# Substitutions in a minibinder against HpaR

The starting design was a 71-residue minibinder that lay with its first two helices against HpaR, the homoprotocatechuate degradation regulator of Acinetobacter.

Target sequence: MTHQEDDFKFTRDSIALACSRARDAVVSNFSPHFLKWEITEQQWRVMRILYENEQLSLSELCQHSCIHKASMSRIITTLIERGWVNKQRDQVDTRSFNINLTEEGYQFVLNAQGVGHQIYEEIYQKYGRQKVKLLLEMLHDLEVVRKSG

Starting binder: QTAEEKLYEVLYIVAAAKPNSEQLKIHRSLHQQIIRLIKTGGPAEIAAEFREIVGEIKDRLGLEELQPFIN

The predicted pose of the binder on its target:
């Protein structure tokens, strides 16, 4: 006898945990490529955000990526050491830093993004394009519950 | 096929061409224009301006493989 009759649990109905588990499921499709590229998912996330946003402050980068400042600082240091990211002091607000891709970093994302696109296309075909569209809409709408915002 | 879906095919072609430093700078500038267009434009504006920007990428990088995306 399984325990499926007792399926109801607080964690099963948690929006936060459900989102985390769904994210893990999607990201797991990238693992072989992250290993080959010798990067982490968070490093990839930062590189993709910088590819789409010419230049961002450290604060904006944390906000866009949902990565905490301490972790972001370590990620940026690593990406600078790989020659993929520049960090320079803002000319107007000298207490802040601006982050952008180097030419080599831009080239890396340009070469790698096709793999990411293929992975998402396979997920969309398997899960359903209309379901993905609805899911994204609902997730974007859910952000209205953000406190302090 | 949407402009966003066409964009990924364009990026495959550009990546395969292994652009040099000057070509990368050109592509980076034009790619940012496409990203802004998709984020802010209406459907008709996106369709028309996407072809225009990809045409500029084709011409400046010498990538005849991009011709189908501007027809």
């Amino acid at each position: 006898m399984t325990h499926q009759e007792d399926d109801f649990k607080f964690t099963r109905d948690s929006i936060a945990l459900a989102c985390s588990r769904a994210r893990d499921a999607v990201v797991s499709n990238f693992s072989p490529h992250f290993l080959k590229w010798e990067i982490t998912e968070q490093q990839w996330r930062v590189m993709r955000i910088l590819y789409e946003n010419e230049q961002l402050s450290l604060s904006e980068l944390c906000q866009h990526s949902c990565i905490h400042k301490a972790s972001m600082s370590r990620i940026i240091t690593t990406l600078i050491e790989r020659g993929w990211v520049n960090k320079q002091r803002d000319q107007v607000d000298t207490r802040s830093f601006n982050i952008n891709l180097t030419e080599e970093g831009y080239q890396f994302v340009l070469n790698a993004q096709g793999v990411g696109h293929q992975i998402y296309e396979e997920i969309y075909q398997k899960y359903g394009r209309q379901k993905v569209k609805l899911l994204l809409e609902m997730l974007h709408d859910l952000e209205v519950v953000r406190k302090s915002g | 096929q949407t402009a966003e879906e066409k964009l990924y095919e364009v990026l495959y072609i550009v990546a395969a061409a292994k652009p040099n430093s000057e070509q990368l700078k050109i592509h980076r500038s034009l790619h940012q224009q496409i990203i802004r267009l998709i984020k802010t434009g209406g459907p008709a504006e996106i369709a028309a301006e996407f072809r225009e920007i990809v045409g500029e990428i084709k011409d400046r990088l010498g990538l005849e493989e991009l011709q189908p995306f501007i027809n």

The binder's first helix, from Tyr8 to Ala15, followed a target helix bearing Leu110, Gln113, Gly114 and His117. Its second, from Ser21 to Gln32, covered the target's Leu101, Glu103, Tyr106 and Gln107 and reached across to Tyr51 and Glu54.

None of these binders was made or assayed, so all structures and binding effects are predictions. Each design was built from and compared with the current lead, the best so far. Substitutions are always in the binder.

## Ala15 to Leu

Ala15, in the first helix, rested against the target's Leu110. With leucine there, the design ranked worse. The binder shifted, bringing Leu15 to the target's Tyr51 and Glu52, while the binder's Tyr8, Leu11 and Val14 lost their contacts. The larger side chain probably did not fit the original arrangement.

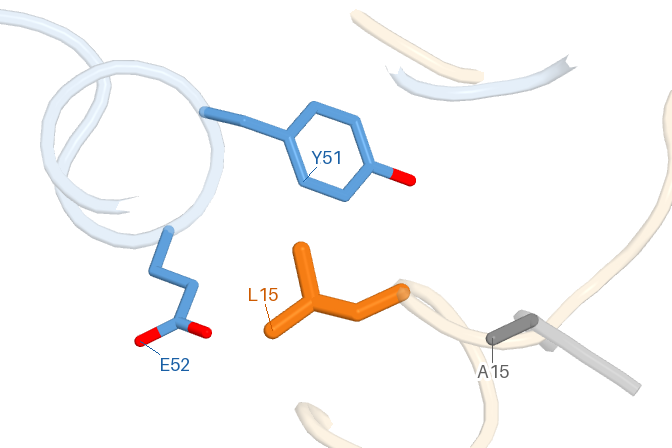
Ala15 to Leu near the target's Tyr51 and Glu52, with the old binder overlaid on the new pose, the old side chain gray, the new one orange and target residues blue. Only one of the repeated predictions is pictured each time, with dashes for its possible hydrogen bonds; the text goes by what most predictions agree on, which may be fewer bonds.

## Tyr8 to Ala and Tyr12 to Asp

Tyr8 lay against the target's His117, and Tyr12 covered Gly114 and hydrogen-bonded to its backbone. Predicted affinity increased with the pair, and this design became the current lead.

Ala8 only grazed His117, but Asp12 hydrogen-bonded to it. The binder's Leu11 gained contact with Tyr51 and Leu110, and its His31 bonded to Tyr106. Less bulk may have let the helix settle, though neither substitution could be credited alone.

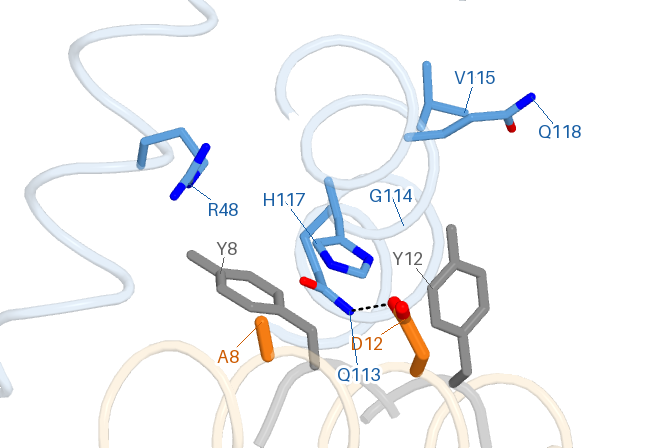
Tyr8 to Ala and Tyr12 to Asp, with target residues including Gln113, Gly114 and His117.

## His27 to Trp

In the second helix, His27 touched the target's Tyr106 and hydrogen-bonded to it. Tryptophan was predicted to be strongly deleterious. It kept the bond and reached Leu110, but the binder's Leu11 lost its own contact there, suggesting that the double ring crowded the site.

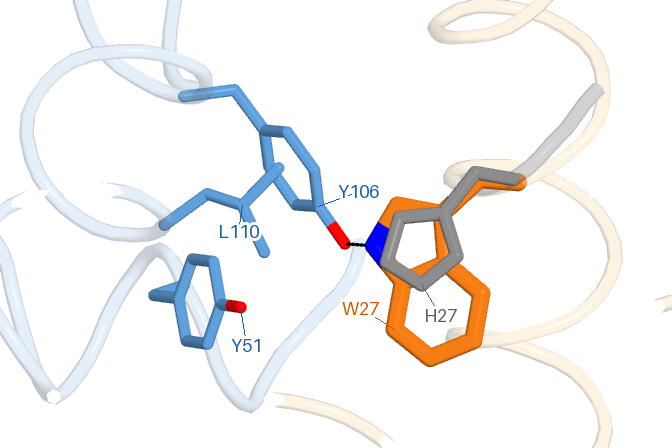
His27 to Trp beside the target's Tyr51, Tyr106 and Leu110.

## His27 to Phe

The same histidine, still bonded to Tyr106, was next replaced with phenylalanine. This design ranked better and took over as the current lead. Phe27 gave up the hydrogen bond and nestled against both Tyr106 and Leu110 without displacing Leu11. A single nonpolar ring seemed to suit these hydrophobic neighbors in both size and chemistry.

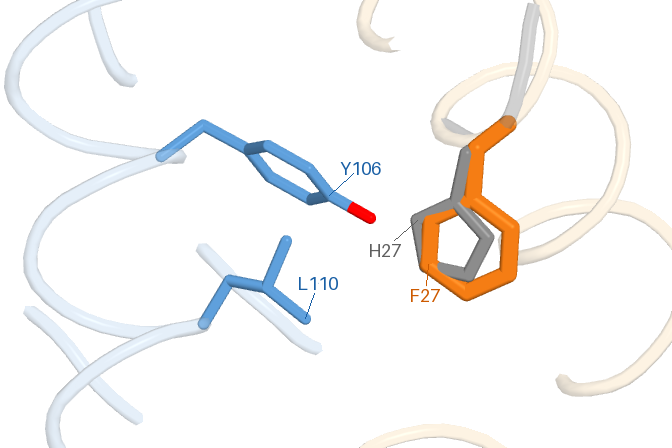
His27 to Phe beside the target's Tyr106 and Leu110.

## Leu24 to Ala and Phe27 to Leu

Leu24 spanned the target's Glu103, Tyr106 and Gln107, one turn from where Phe27 met Tyr106 and Leu110. Shrinking both decreased predicted affinity.

Leu27 kept both partners, but Ala24 made only glancing contact, and the binder's Leu11 slipped off Leu110. Less buried hydrophobic surface was a plausible cause, with each substitution's share unknown.

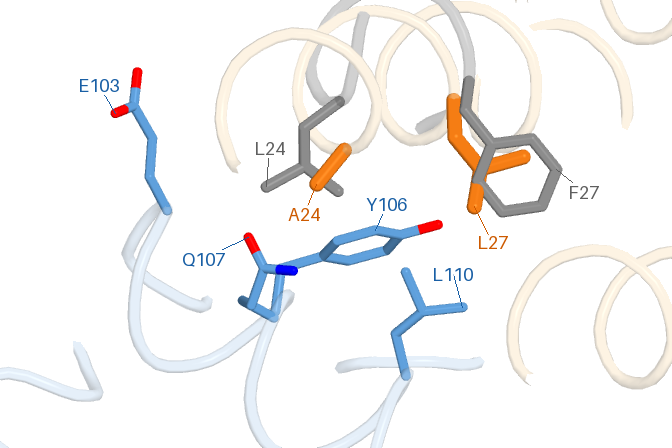
Leu24 to Ala and Phe27 to Leu opposite the target's Glu103, Tyr106, Gln107 and Leu110.

## Ser21 to Asp

Ser21, at the start of the second helix, hydrogen-bonded to the target's Glu103. The aspartate design ranked worse. Asp21 found no lasting partner and the binder's Leu24 lost Glu103, which formed a salt bridge with the binder's Arg28. Aspartate normally cannot donate a hydrogen bond as serine does, and its negative charge may also have repelled the glutamate.

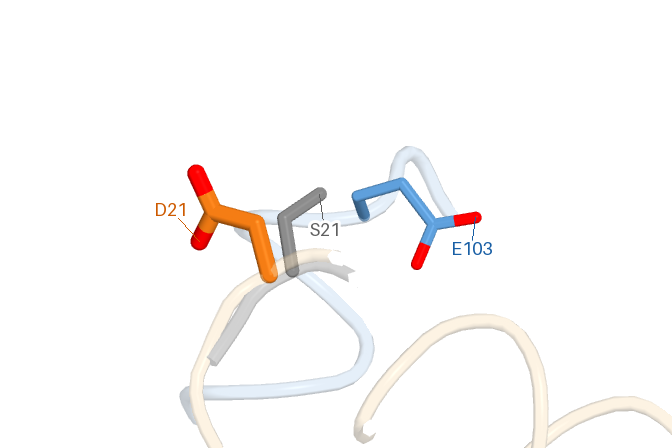
Ser21 to Asp near the target's Glu103.

## Asp12 to Ser

In the current lead, Asp12 hydrogen-bonded to the target's Gln113 and His117. Serine was predicted to be neutral, and Asp12 stayed. Ser12 merely brushed Gln113 and Gly114, so the aspartate's bonds apparently added little, perhaps because water competes for such polar groups.

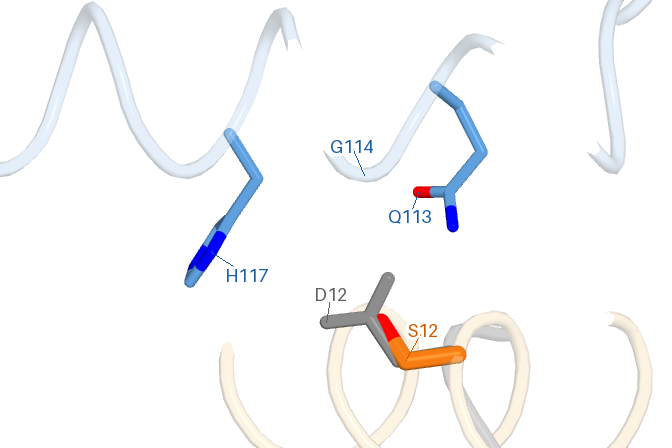
Asp12 to Ser near the target's Gln113, Gly114 and His117.

## Phe27 to Ile and Arg28 to Lys

Phe27 contacted the target's Tyr106 and Leu110, while Arg28 lay along Leu101 and Tyr106 and bonded to the Leu101 backbone. The double substitution ranked about the same and was not kept.

Ile27 still touched Tyr106, and Lys28 preserved both its Tyr106 contact and the backbone bond. Retaining a hydrophobe and a long hydrogen-bond donor may have been enough, despite some lost contacts.

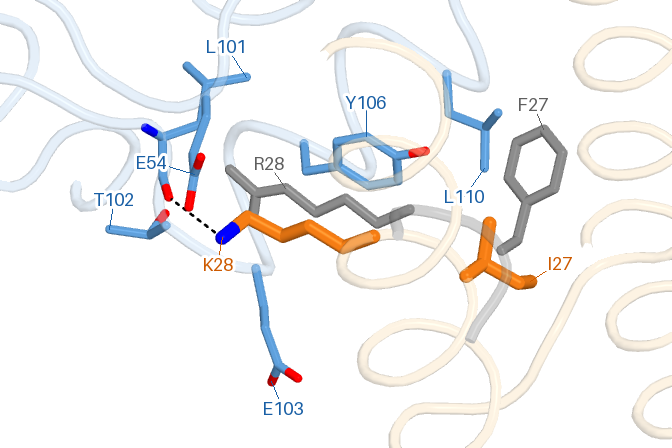
Phe27 to Ile and Arg28 to Lys, with target residues including Leu101, Tyr106 and Leu110.

## Lys25 to Thr

Lys25, in the second helix, only skimmed the target's Glu103. Threonine left predicted affinity essentially unchanged and was not adopted. Its contact was just as faint, suggesting that the lysine's charge had contributed little.

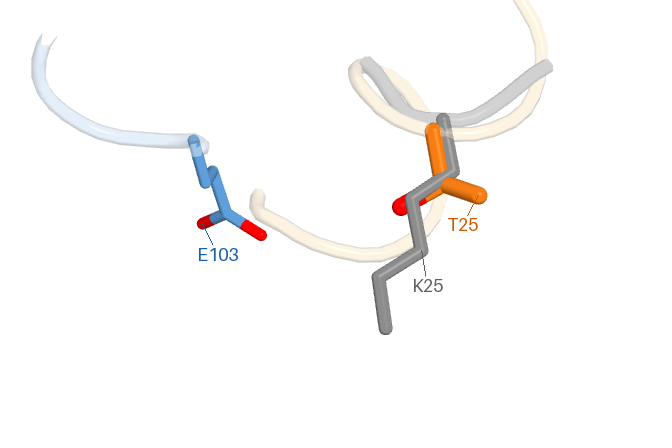
Lys25 to Thr near the target's Glu103.

## Ala8 to Tyr

Ala8 sat against the target's His117 in the current lead. Restoring the original tyrosine was predicted to be beneficial, making this the new current lead.

Tyr8 also met His117, and a ring can presumably cover more of a histidine than a methyl group can. In hindsight, the earlier paired gain probably came from replacing Tyr12, although that was never tried alone.

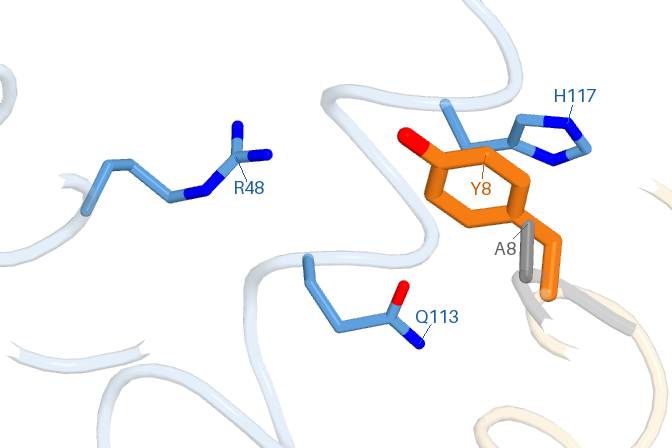
Ala8 to Tyr among the target's Arg48, Gln113 and His117.

## Gly41 to Ala

Gly41 lay in a loop after the second helix, without a persistent target contact. The alanine design ranked level with the current lead, which remained in place. Ala41 did not engage the target either, and the loop apparently tolerated the added methyl group.

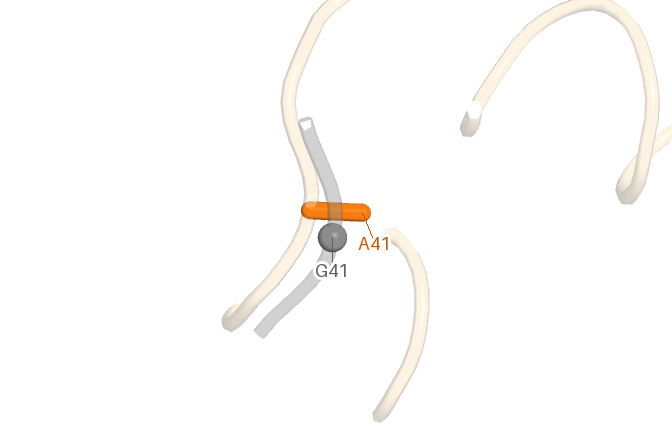
Gly41 to Ala, with no target residue near enough to show.

## Ser21 to Arg and Gln32 to Tyr

Ser21 bonded to the target's Glu103, while Gln32 bonded to the Tyr51 backbone and touched Glu54. Replacing both sharply decreased predicted affinity.

Both hydrogen bonds disappeared. Tyr32 leaned on Glu54 and Tyr106, and the binder's Phe27 lost Leu110. Arg21 made no stable contact despite its complementary charge, and the binder's Leu24 again lost Glu103. Since both charges had now lost the serine's bond, its short hydroxyl may matter more than charge, though Tyr32 could also explain this drop.

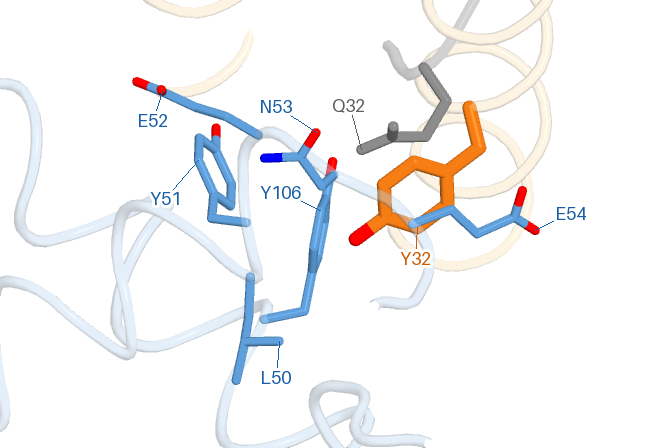
Gln32 to Tyr, with target residues including Tyr51, Glu54 and Tyr106.

## Asp12 to Asn and Arg28 to Ala

Asp12 now hydrogen-bonded to the target's Gln113, and Arg28 still held Leu101 and Tyr106. Together, these substitutions were predicted to be deleterious.

Asn12 kept the Gln113 bond, whereas Ala28 retained only Tyr106. Because position 12 had already tolerated serine, losing the arginine's reach to Leu101 was the likelier cause, though it was not isolated.

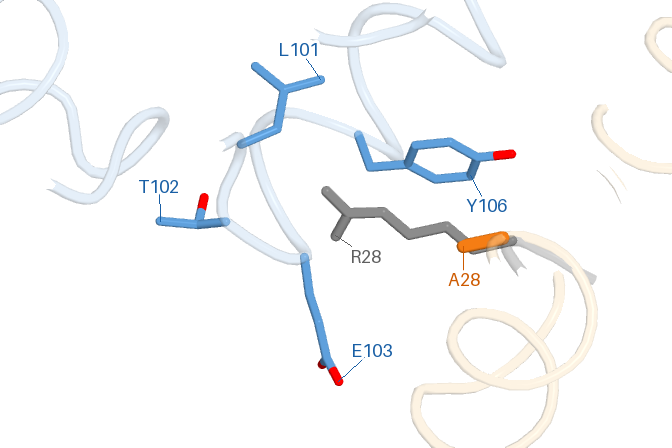
Arg28 to Ala opposite the target's Leu101, Thr102, Glu103 and Tyr106.

## Lys39 to Gln

Late in the second helix, Lys39 hydrogen-bonded to Asn53 in a target loop. Glutamine proved neutral in the prediction, and the lysine was retained. Gln39 had no consistent contact, suggesting that this peripheral bond was dispensable.

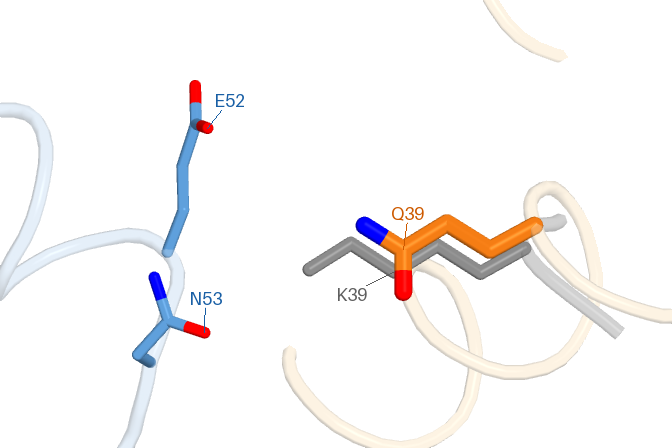
Lys39 to Gln near the target's Glu52 and Asn53.

## Pro19 to Ser

Pro19, in the loop joining the first two helices, lightly touched the target's Gln107. With serine, the design ranked worse. Ser19 made the same slight contact, so the interface offered no explanation. Proline may help by stiffening the loop.

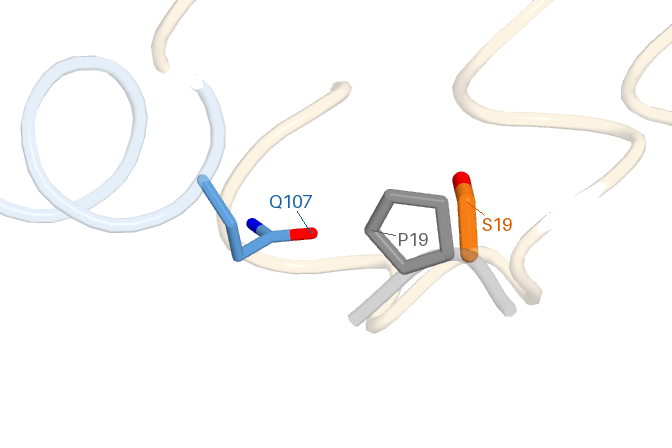
Pro19 to Ser near the target's Gln107.

## Ala15 to Leu with Asp12 and Phe27

Ala15 still rested on the target's Leu110 when leucine was tried in this newer background. Predicted affinity decreased steeply.

This time Leu15 stayed on Leu110, but the binder's Asp12 lost its bond to Gln113, and its Ser21 and Leu24 both lost Glu103. As before, extra bulk here seemed to pry other contacts apart.

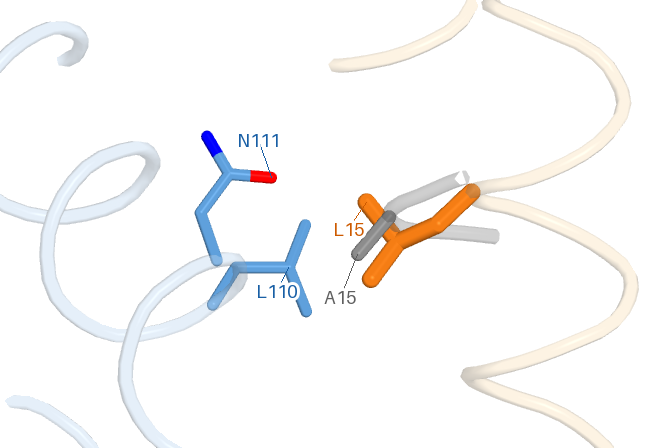
Ala15 to Leu beside the target's Leu110 and Asn111.

## Tyr8 to His and Leu24 to Val

Tyr8 lay against the target's His117, and Leu24 against Glu103, Tyr106 and Gln107. The design carrying both substitutions ranked far worse.

His8 left His117 and only grazed Arg48 and Gln113. Val24 kept just Tyr106, and the binder's Gln32 lost its backbone bond to Tyr51. Both smaller side chains covered less of the target, so either could have contributed.

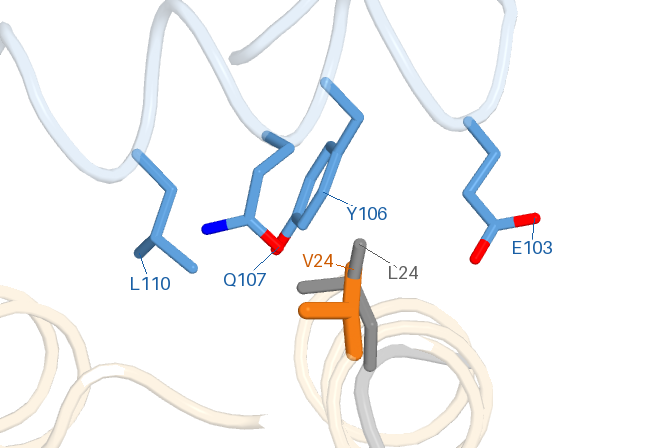
Leu24 to Val opposite the target's Glu103, Tyr106, Gln107 and Leu110.

## The final design

The best design overall was the one that restored Tyr8. It differed from the start only by Tyr12 to Asp and His27 to Phe, yet ranked far better, with a confidently predicted interface.

Final binder: QTAEEKLYEVLDIVAAAKPNSEQLKIFRSLHQQIIRLIKTGGPAEIAAEFREIVGEIKDRLGLEELQPFIN

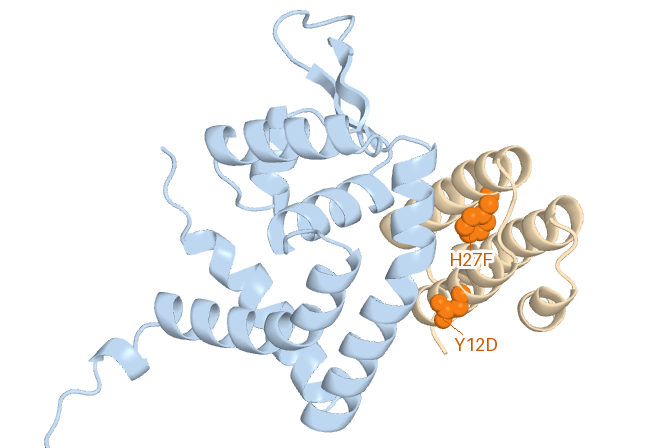
The final complex, with the target pale blue, the binder pale orange and side chains that differ from the start as orange spheres.

## What HpaR wants from a binder

The predictions favor a closely fitted hydrophobic center over the target's Tyr106 and Leu110, supplied by the binder's Leu11, Ala15, Leu24 and Phe27. Position 15 should stay small, and position 24 appears to need leucine's reach, though it was only shortened in paired substitutions. Position 27 favors a medium-sized nonpolar side chain, with phenylalanine ranking above histidine and tryptophan far below.

Around that center, the models favor tyrosine at binder position 8 against the target's His117, serine at 21 for Glu103, and a long donor such as arginine or lysine at 28 for the Leu101 backbone. A small polar residue suits position 12, and proline suits 19. The binder's His31 and Gln32 extend the interface to Tyr51, but their individual worth was not established. Positions 25, 39 and 41 each tolerated the substitution tried.

The predictions argue against extra bulk at 15, an oversized ring at 27, a charge in place of Ser21, and trimming Leu24 or Arg28 to a short side chain.